The starting design is a nanobody set against a bacterial cysteine methyltransferase, with residues numbered sequentially along each chain rather than by an antibody scheme.

Target: MSREPSRKIKDKVLNAVNQIPYGNVVTYGMVGDHVGLIARTVGWIMASLNDEEMKKVPWHRVVGAGGTIPAIKYGFRGQVQIDRLIKEGFKQKNNRVIVEDKYYLW

Starting nanobody: QVQLVESGGGLVQAGGSLRLSCVVSGSIFSTSEMGWYRQAPGKQRELVAAIFKGGDTYYVDSVKGRFTISKDNAKKTVYLQMNSLKPEDTADYFCNLGNRGGGRLNVWGQGTQVTVSS

In silico complex, binder last:
């Protein structure tokens, strides 16, 4: 059984994420709705990004529902994500970012 | 079981340098992501520098240009070179190992104290 996402599905997710502009975010579920995947699969794909893929797309602009940062549980990526979002103008409350009207729609 | 042992902390005057080391026991070092965090008294632990499994690095703004994270796969060691130290760098420094994929780990060392006197 496949343990890695197919390149085709991964590319759909990466292409969608690459369109999110500075100062906006989407949720894992919004990406999933856009590309035809469930949120959990999008989360798995995002967690599987290598260094080159992470340079290619604004992975930090994909958040959990309500501005949560699930990556905070798994090493330093969650803190990097929060730091980058703060630099883009988001405010932090506890371990989440306050999104308000900054959701991107494709 | 994975263990992390930090060393290299100490007392140093402002403007000075220290190199911290974090030795990792275990076979997963090369596939791991490693970070240095610090915690000053009464403050929350904060990320300082990180190295992704492919070797790319990240630094918080307060240490950019002064601190360098690196790793030596043969020695299973992550380093934090700290130059131009300031009193506000005074903290307990911790290394952290994360391993994504099938087995998610979040392992911490016991820390090494850095005190920067003015």

The binder's E33, Y37, L47, A50 and F52 gather around the target's F76. Salt bridges join binder E33, D56 and D61 to target R77, K55 and K87, respectively. The CDR2 backbone hydrogen-bonds to target D51, while R104 in CDR3 rests against target Y74. All structures and binding changes here are computed from each variant's predicted interface, not measured.

## G35P and F52D

What happens when the binder takes G35P and F52D? The pair is predicted to be strongly deleterious, leaving no reliable pose. F52 in CDR2 lies against target M54 and F76, a greasy patch that probably suits aspartate poorly. Proline could also distort the backbone at CDR1 position 35, so either change may be responsible.

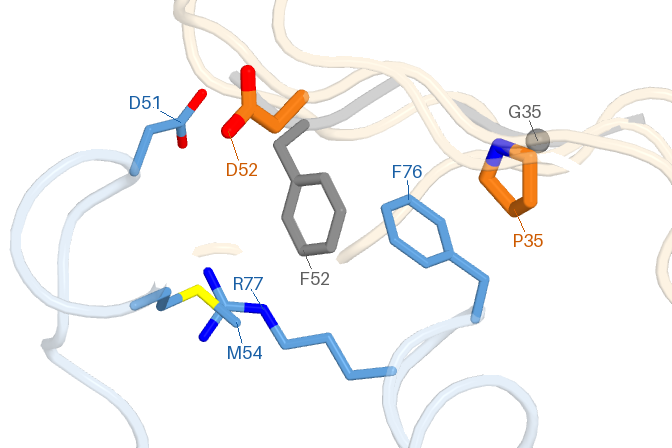
F52D and G35P overlaid on the parent's pose near target D51, M54, F76 and R77, with old side chains gray, new ones orange and target residues blue. In every panel, a dashed line is a polar contact in that particular model; the text follows the consensus of the predictions, so the two can differ.

## E33G and R104Y

How does E33G fare with R104Y? The variant ranks far worse and cannot be placed with confidence. Glycine gives up the CDR1 glutamate's salt bridge to target R77 and its contact with F76. That is a plausible cause, although replacing the arginine beside target Y74 may also matter.

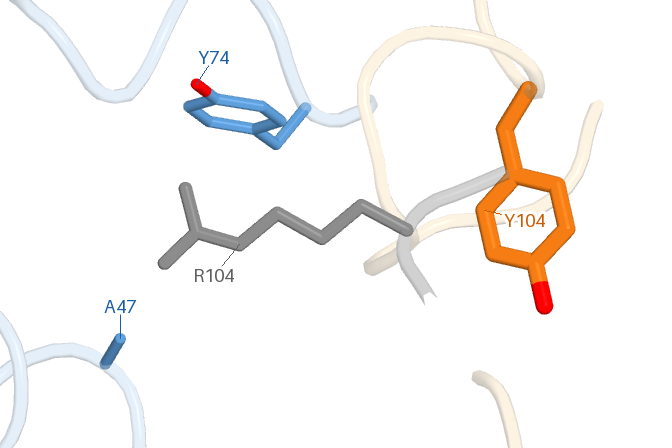
R104Y overlaid on the parent's pose, with target A47 and Y74.

## F52W and G98T

What do F52W and G98T do? The modelled interface improves, and this variant becomes the parent sequence. Tryptophan keeps the contacts with target M54 and F76 and extends to D51 and V80. T98 in CDR3 only grazes target Y74 and G75, while binder R100 gains a hydrogen bond to the Y74 backbone. The larger ring's reach is a likely contributor, though its effect is not isolated.

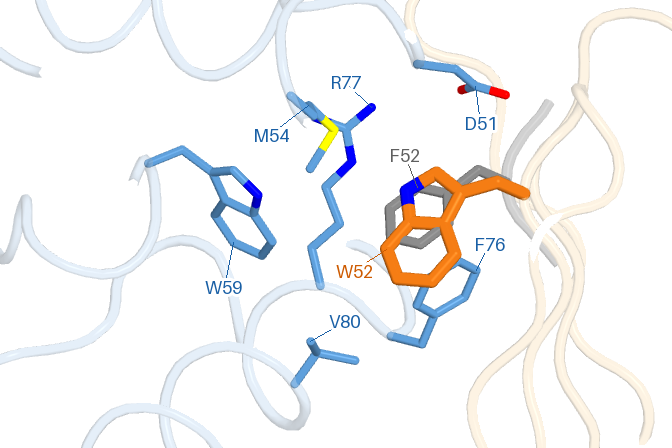
F52W among target D51, M54, W59, F76, R77 and V80.

## D56R and Y58R

What if CDR2 takes both D56R and Y58R? The modelled interface deteriorates sharply, and no dependable pose emerges. In the parent sequence, D56 pairs with target K55, and Y58 covers target V80 and D83, hydrogen-bonding to the latter. The arginines remove both an opposite charge and a flat aromatic face, and either loss could be costly.

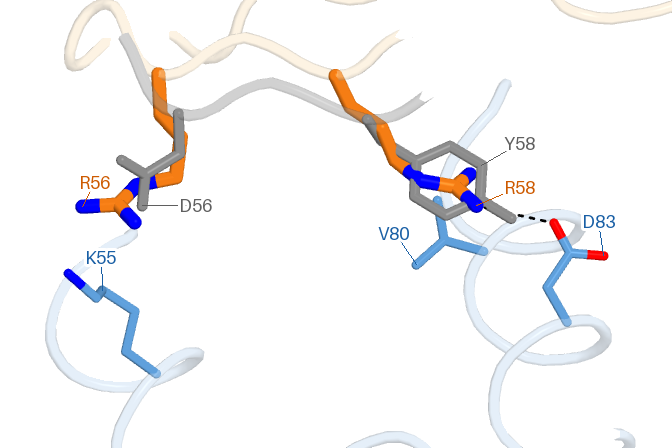
D56R and Y58R with target K55, V80 and D83.

## M34I and G102R

How does the binder respond to M34I with G102R? The pair is predicted to be beneficial and is carried forward. Position 34 in CDR1 only skims target F76 either way, and R102 in CDR3 approaches the like-charged target R3, so neither explains the gain directly. However, binder T98, N99 and R100 all make new contacts with target Y74, suggesting that the loop settles more closely.

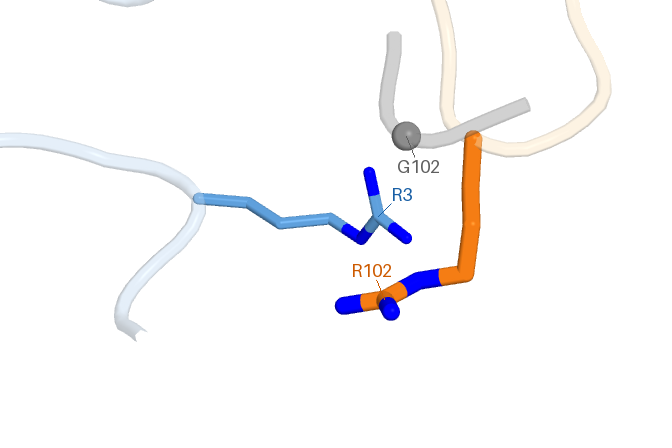
G102R and target R3.

## W52F and R100Y

What comes of W52F together with R100Y? This variant ranks worse than the parent sequence. The smaller ring at 52 loses target D51 and V80. Y100 preserves arginine's contacts with target Y74 and R77, but binder T98 and N99 lose theirs with Y74. Reduced coverage at either site could account for the decline.

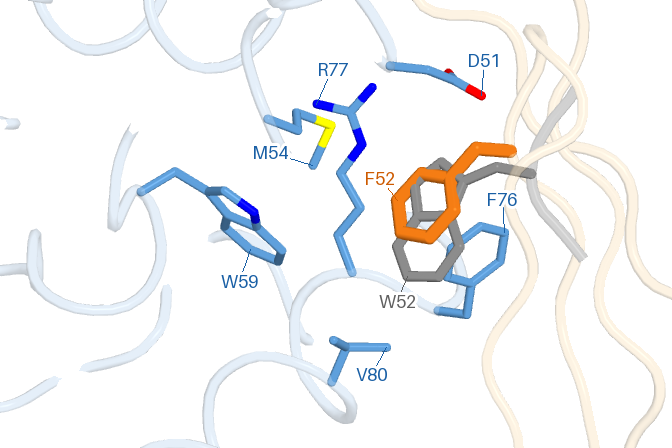
W52F among target D51, M54, W59, F76, R77 and V80.

## G35E

What does G35E do alone? It is predicted to be severely deleterious, with no trustworthy placement of the binder. G35 sits just at the edge of contact with target F76. The glycine probably leaves room for that ring, which a long, charged side chain would crowd.

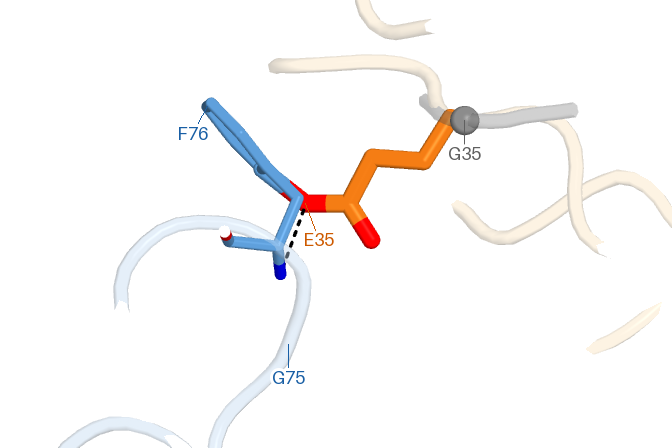
G35E beside target G75 and F76.

## T98A and L105Y

How do T98A and L105Y fare in CDR3? Together they are predicted to be neutral, and the parent sequence stays. Alanine loosens the contact with target Y74 and G75. Binder position 105 hydrogen-bonds to Y74 through its backbone, which tyrosine does as readily as leucine.

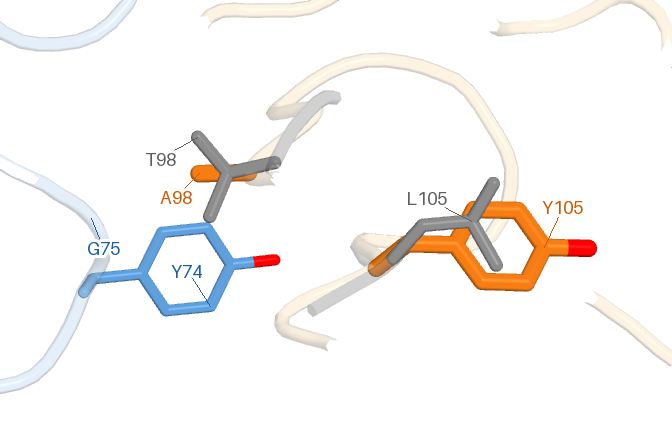
T98A and L105Y with target Y74 and G75.

## W52L and R104I

What follows from W52L with R104I? The modelled interface deteriorates. Leucine keeps target F76 and reaches W59 but gives up D51, M54 and V80, and binder D56 switches from target K55 to R84. I104 touches target Y74 without the earlier backbone hydrogen bond. The result fits a preference for a broad ring at 52, though the changes cannot be separated.

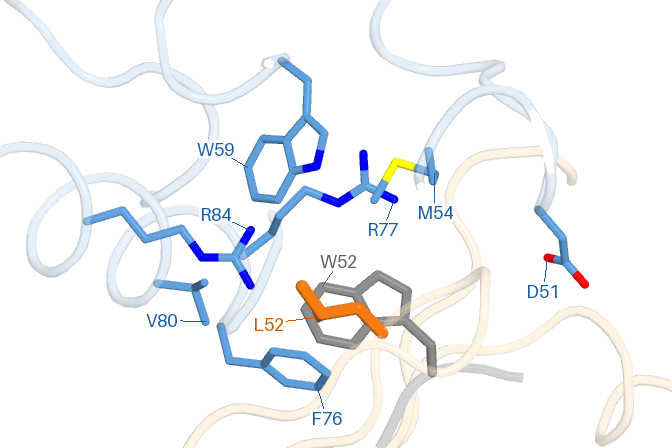
W52L among target D51, M54, W59, F76, R77, V80 and R84.

## I51Y and K53N

What happens with I51Y and K53N in CDR2? The variant ranks much worse, and its pose is unresolved. Binder I51 and K53 make only glancing contact with target F76 and D51, respectively, so direct contacts explain little. Both flank W52, and changing them may disturb how the loop presents it.

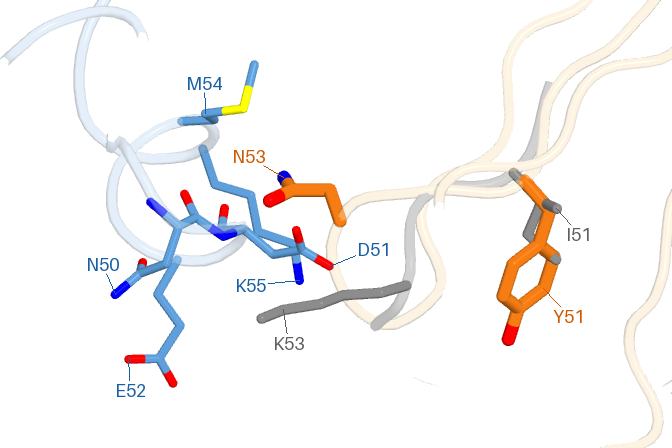
I51Y and K53N overlaid on the parent's pose near target N50, D51, E52, M54 and K55.

## T98V

What is the effect of T98V? The ranking is essentially unchanged, so threonine stays. Valine has nearly the same shape and lies against target Y74 and G75 just as threonine does, suggesting that the hydroxyl is dispensable.

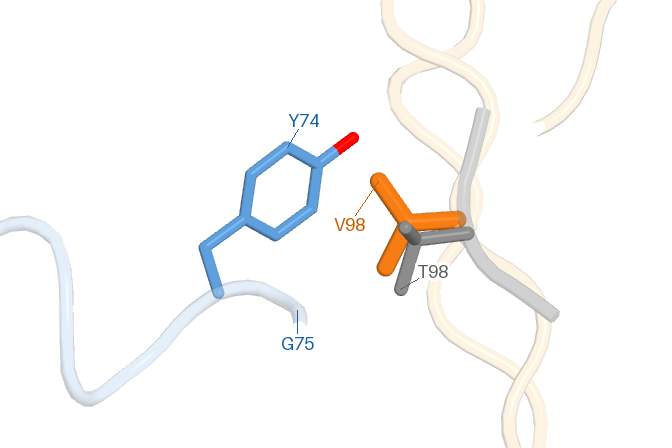
T98V beside target Y74 and G75.

## D56R and N106L

How does D56R fare alongside N106L? The combination is predicted to be deleterious. R56 trades the salt bridge with target K55 for one with D51, but comes near the positive target R84. L106 in CDR3 still touches target Y74, while binder N99 and R100 lose contacts there. Either the charge reversal or the loosened loop could outweigh the new bridge.

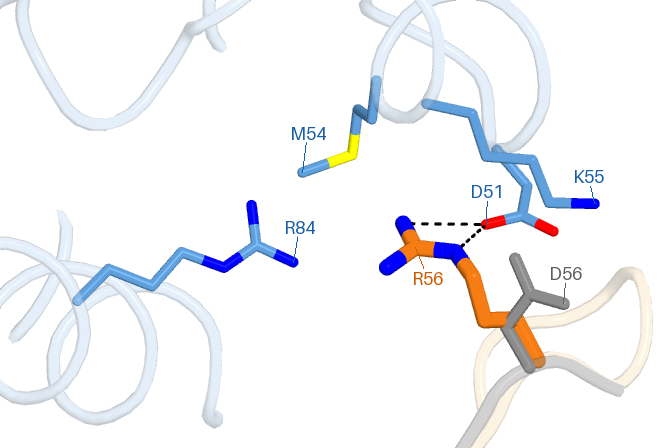
D56R with target D51, M54, K55 and R84.

## I34T and R100I

What do I34T and R100I do? The variant ranks worse. Position 34 remains marginal to target F76. Isoleucine at 100 loses arginine's contacts with target Y74 and R77 and merely brushes A47, while binder N99 and R104 lose backbone hydrogen bonds to Y74. The contacts point toward R100I as the likelier cause.

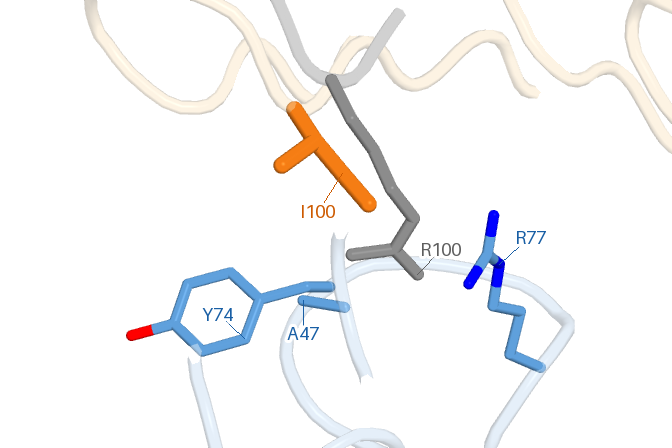
R100I with target A47, Y74 and R77.

## Y58F

What does Y58F do by itself? The modelled interface improves, giving a new parent sequence. The ring still covers target V80 and D83, although the hydrogen bond to D83 is gone. The contacts do not explain the gain, but that bond may not repay the cost of taking the hydroxyl and carboxylate out of water.

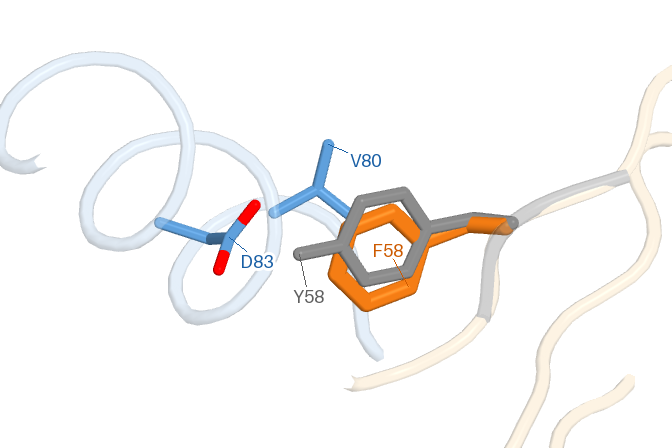
Y58F against target V80 and D83.

## F58Y and R100Y

What if F58Y is combined with R100Y? The modelled interface deteriorates greatly. Y58 restores the hydrogen bond to target D83. Y100 still meets target R77 and the Y74 backbone but no longer lies against Y74, and binder D61 loses its salt bridge to target K87. Undoing the favorable Y58F probably accounts for part of the drop, with R100Y possibly adding to it.

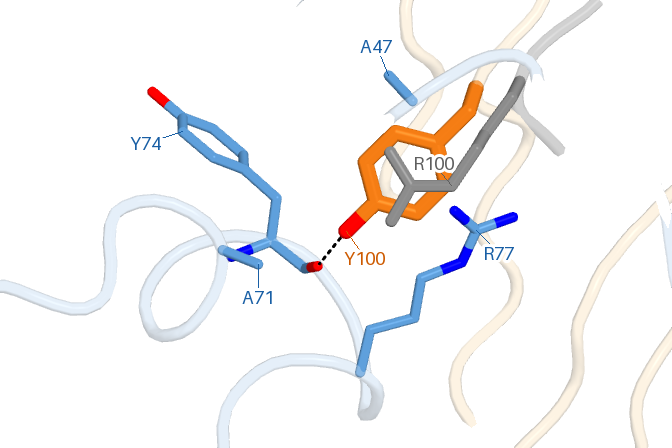
R100Y with target A47, A71, Y74 and R77.

## I34L and F58T

How does I34L fare with F58T? The pair is predicted to be highly deleterious. Leucine, like isoleucine, scarcely reaches target F76. Threonine loses target D83 and retains only slight contact with V80, and binder W52 shifts away from target D51. The missing ring at 58 is the more plausible cause.

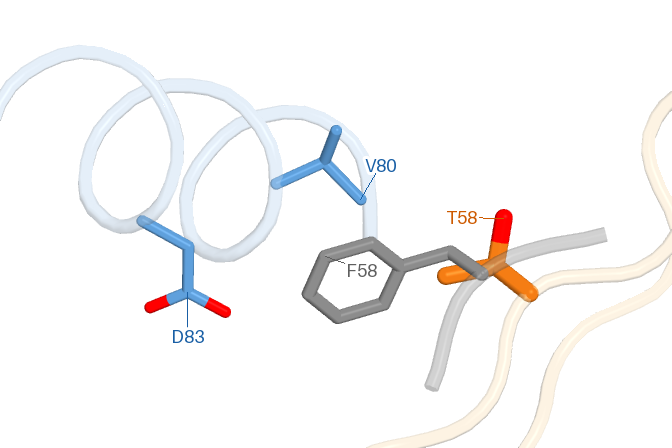
F58T near target V80 and D83.

## I34Y

What comes of I34Y alone? It is predicted to be neutral and is not kept. Even this much larger side chain hardly meets target F76, suggesting that position 34 contributes little directly.

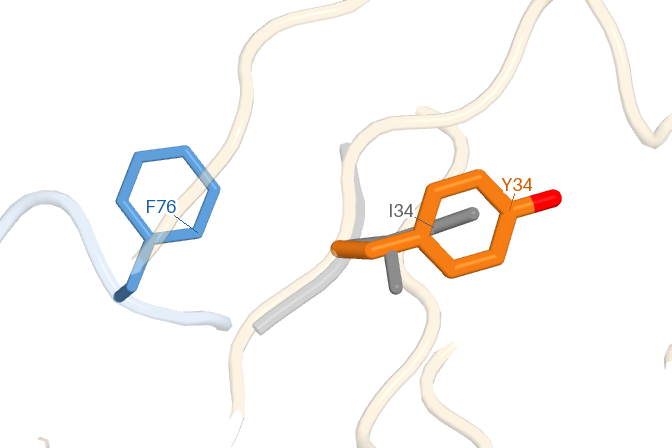
I34Y and target F76.

## I34M and T98D

What happens with I34M and T98D? The modelled interface holds about level, and the parent sequence stands. M34 remains peripheral, and D98 keeps target G75 but loses Y74. Binder N99, R100 and L105 also lose contacts with Y74, so these particular contacts appear not to be essential.

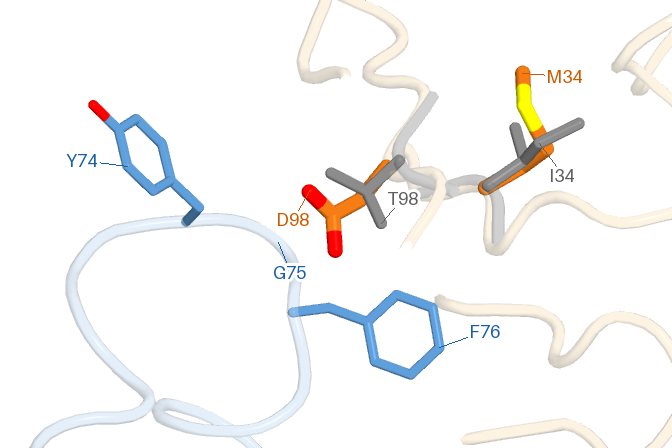
I34M and T98D with target Y74, G75 and F76.

## What the target favors

The best design carries M34I, F52W, Y58F, G98T and G102R. It ranks far better than the start, with a confidently predicted interface.

Final nanobody: QVQLVESGGGLVQAGGSLRLSCVVSGSIFSTSEIGWYRQAPGKQRELVAAIWKGGDTFYVDSVKGRFTISKDNAKKTVYLQMNSLKPEDTADYFCNLTNRGRGRLNVWGQGTQVTVSS

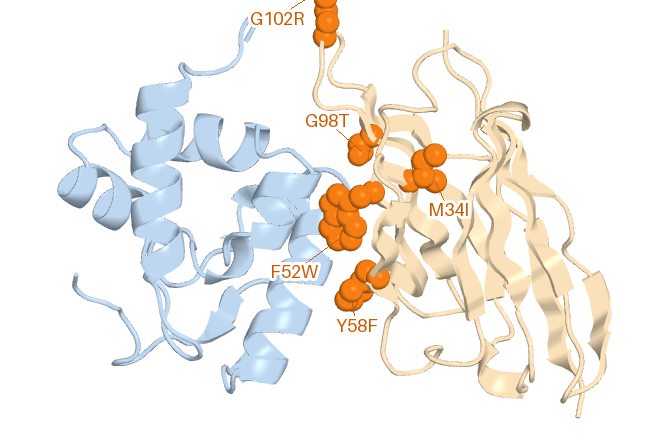
The final complex, with the target pale blue, the binder pale orange and side chains that differ from the start as orange spheres.

The predictions favor a binder that surrounds target F76, with L47 and A50 against the ring and glycine at 35 apparently leaving it room. They favor a broad aromatic at binder 52, tryptophan among those tried, spanning target D51, M54, F76 and V80. At binder 58, phenylalanine over target V80 and D83 is preferred to tyrosine.

Around this core, the best model pairs binder E33, D56 and D61 with target R77, K55 and K87, and lays CDR3 along target Y74 with arginine at 100. Every variant replacing E33, D56 or R100 ranks worse, though each carries a second change. Binder positions 34 and 98 appear tolerant.

The predictions argue against glutamate at 35 and, less directly, against shrinking 52 or 58, reversing the charge at 56, or altering the residues that flank W52. An extra hydrogen bond or salt bridge does not by itself make a design rank better.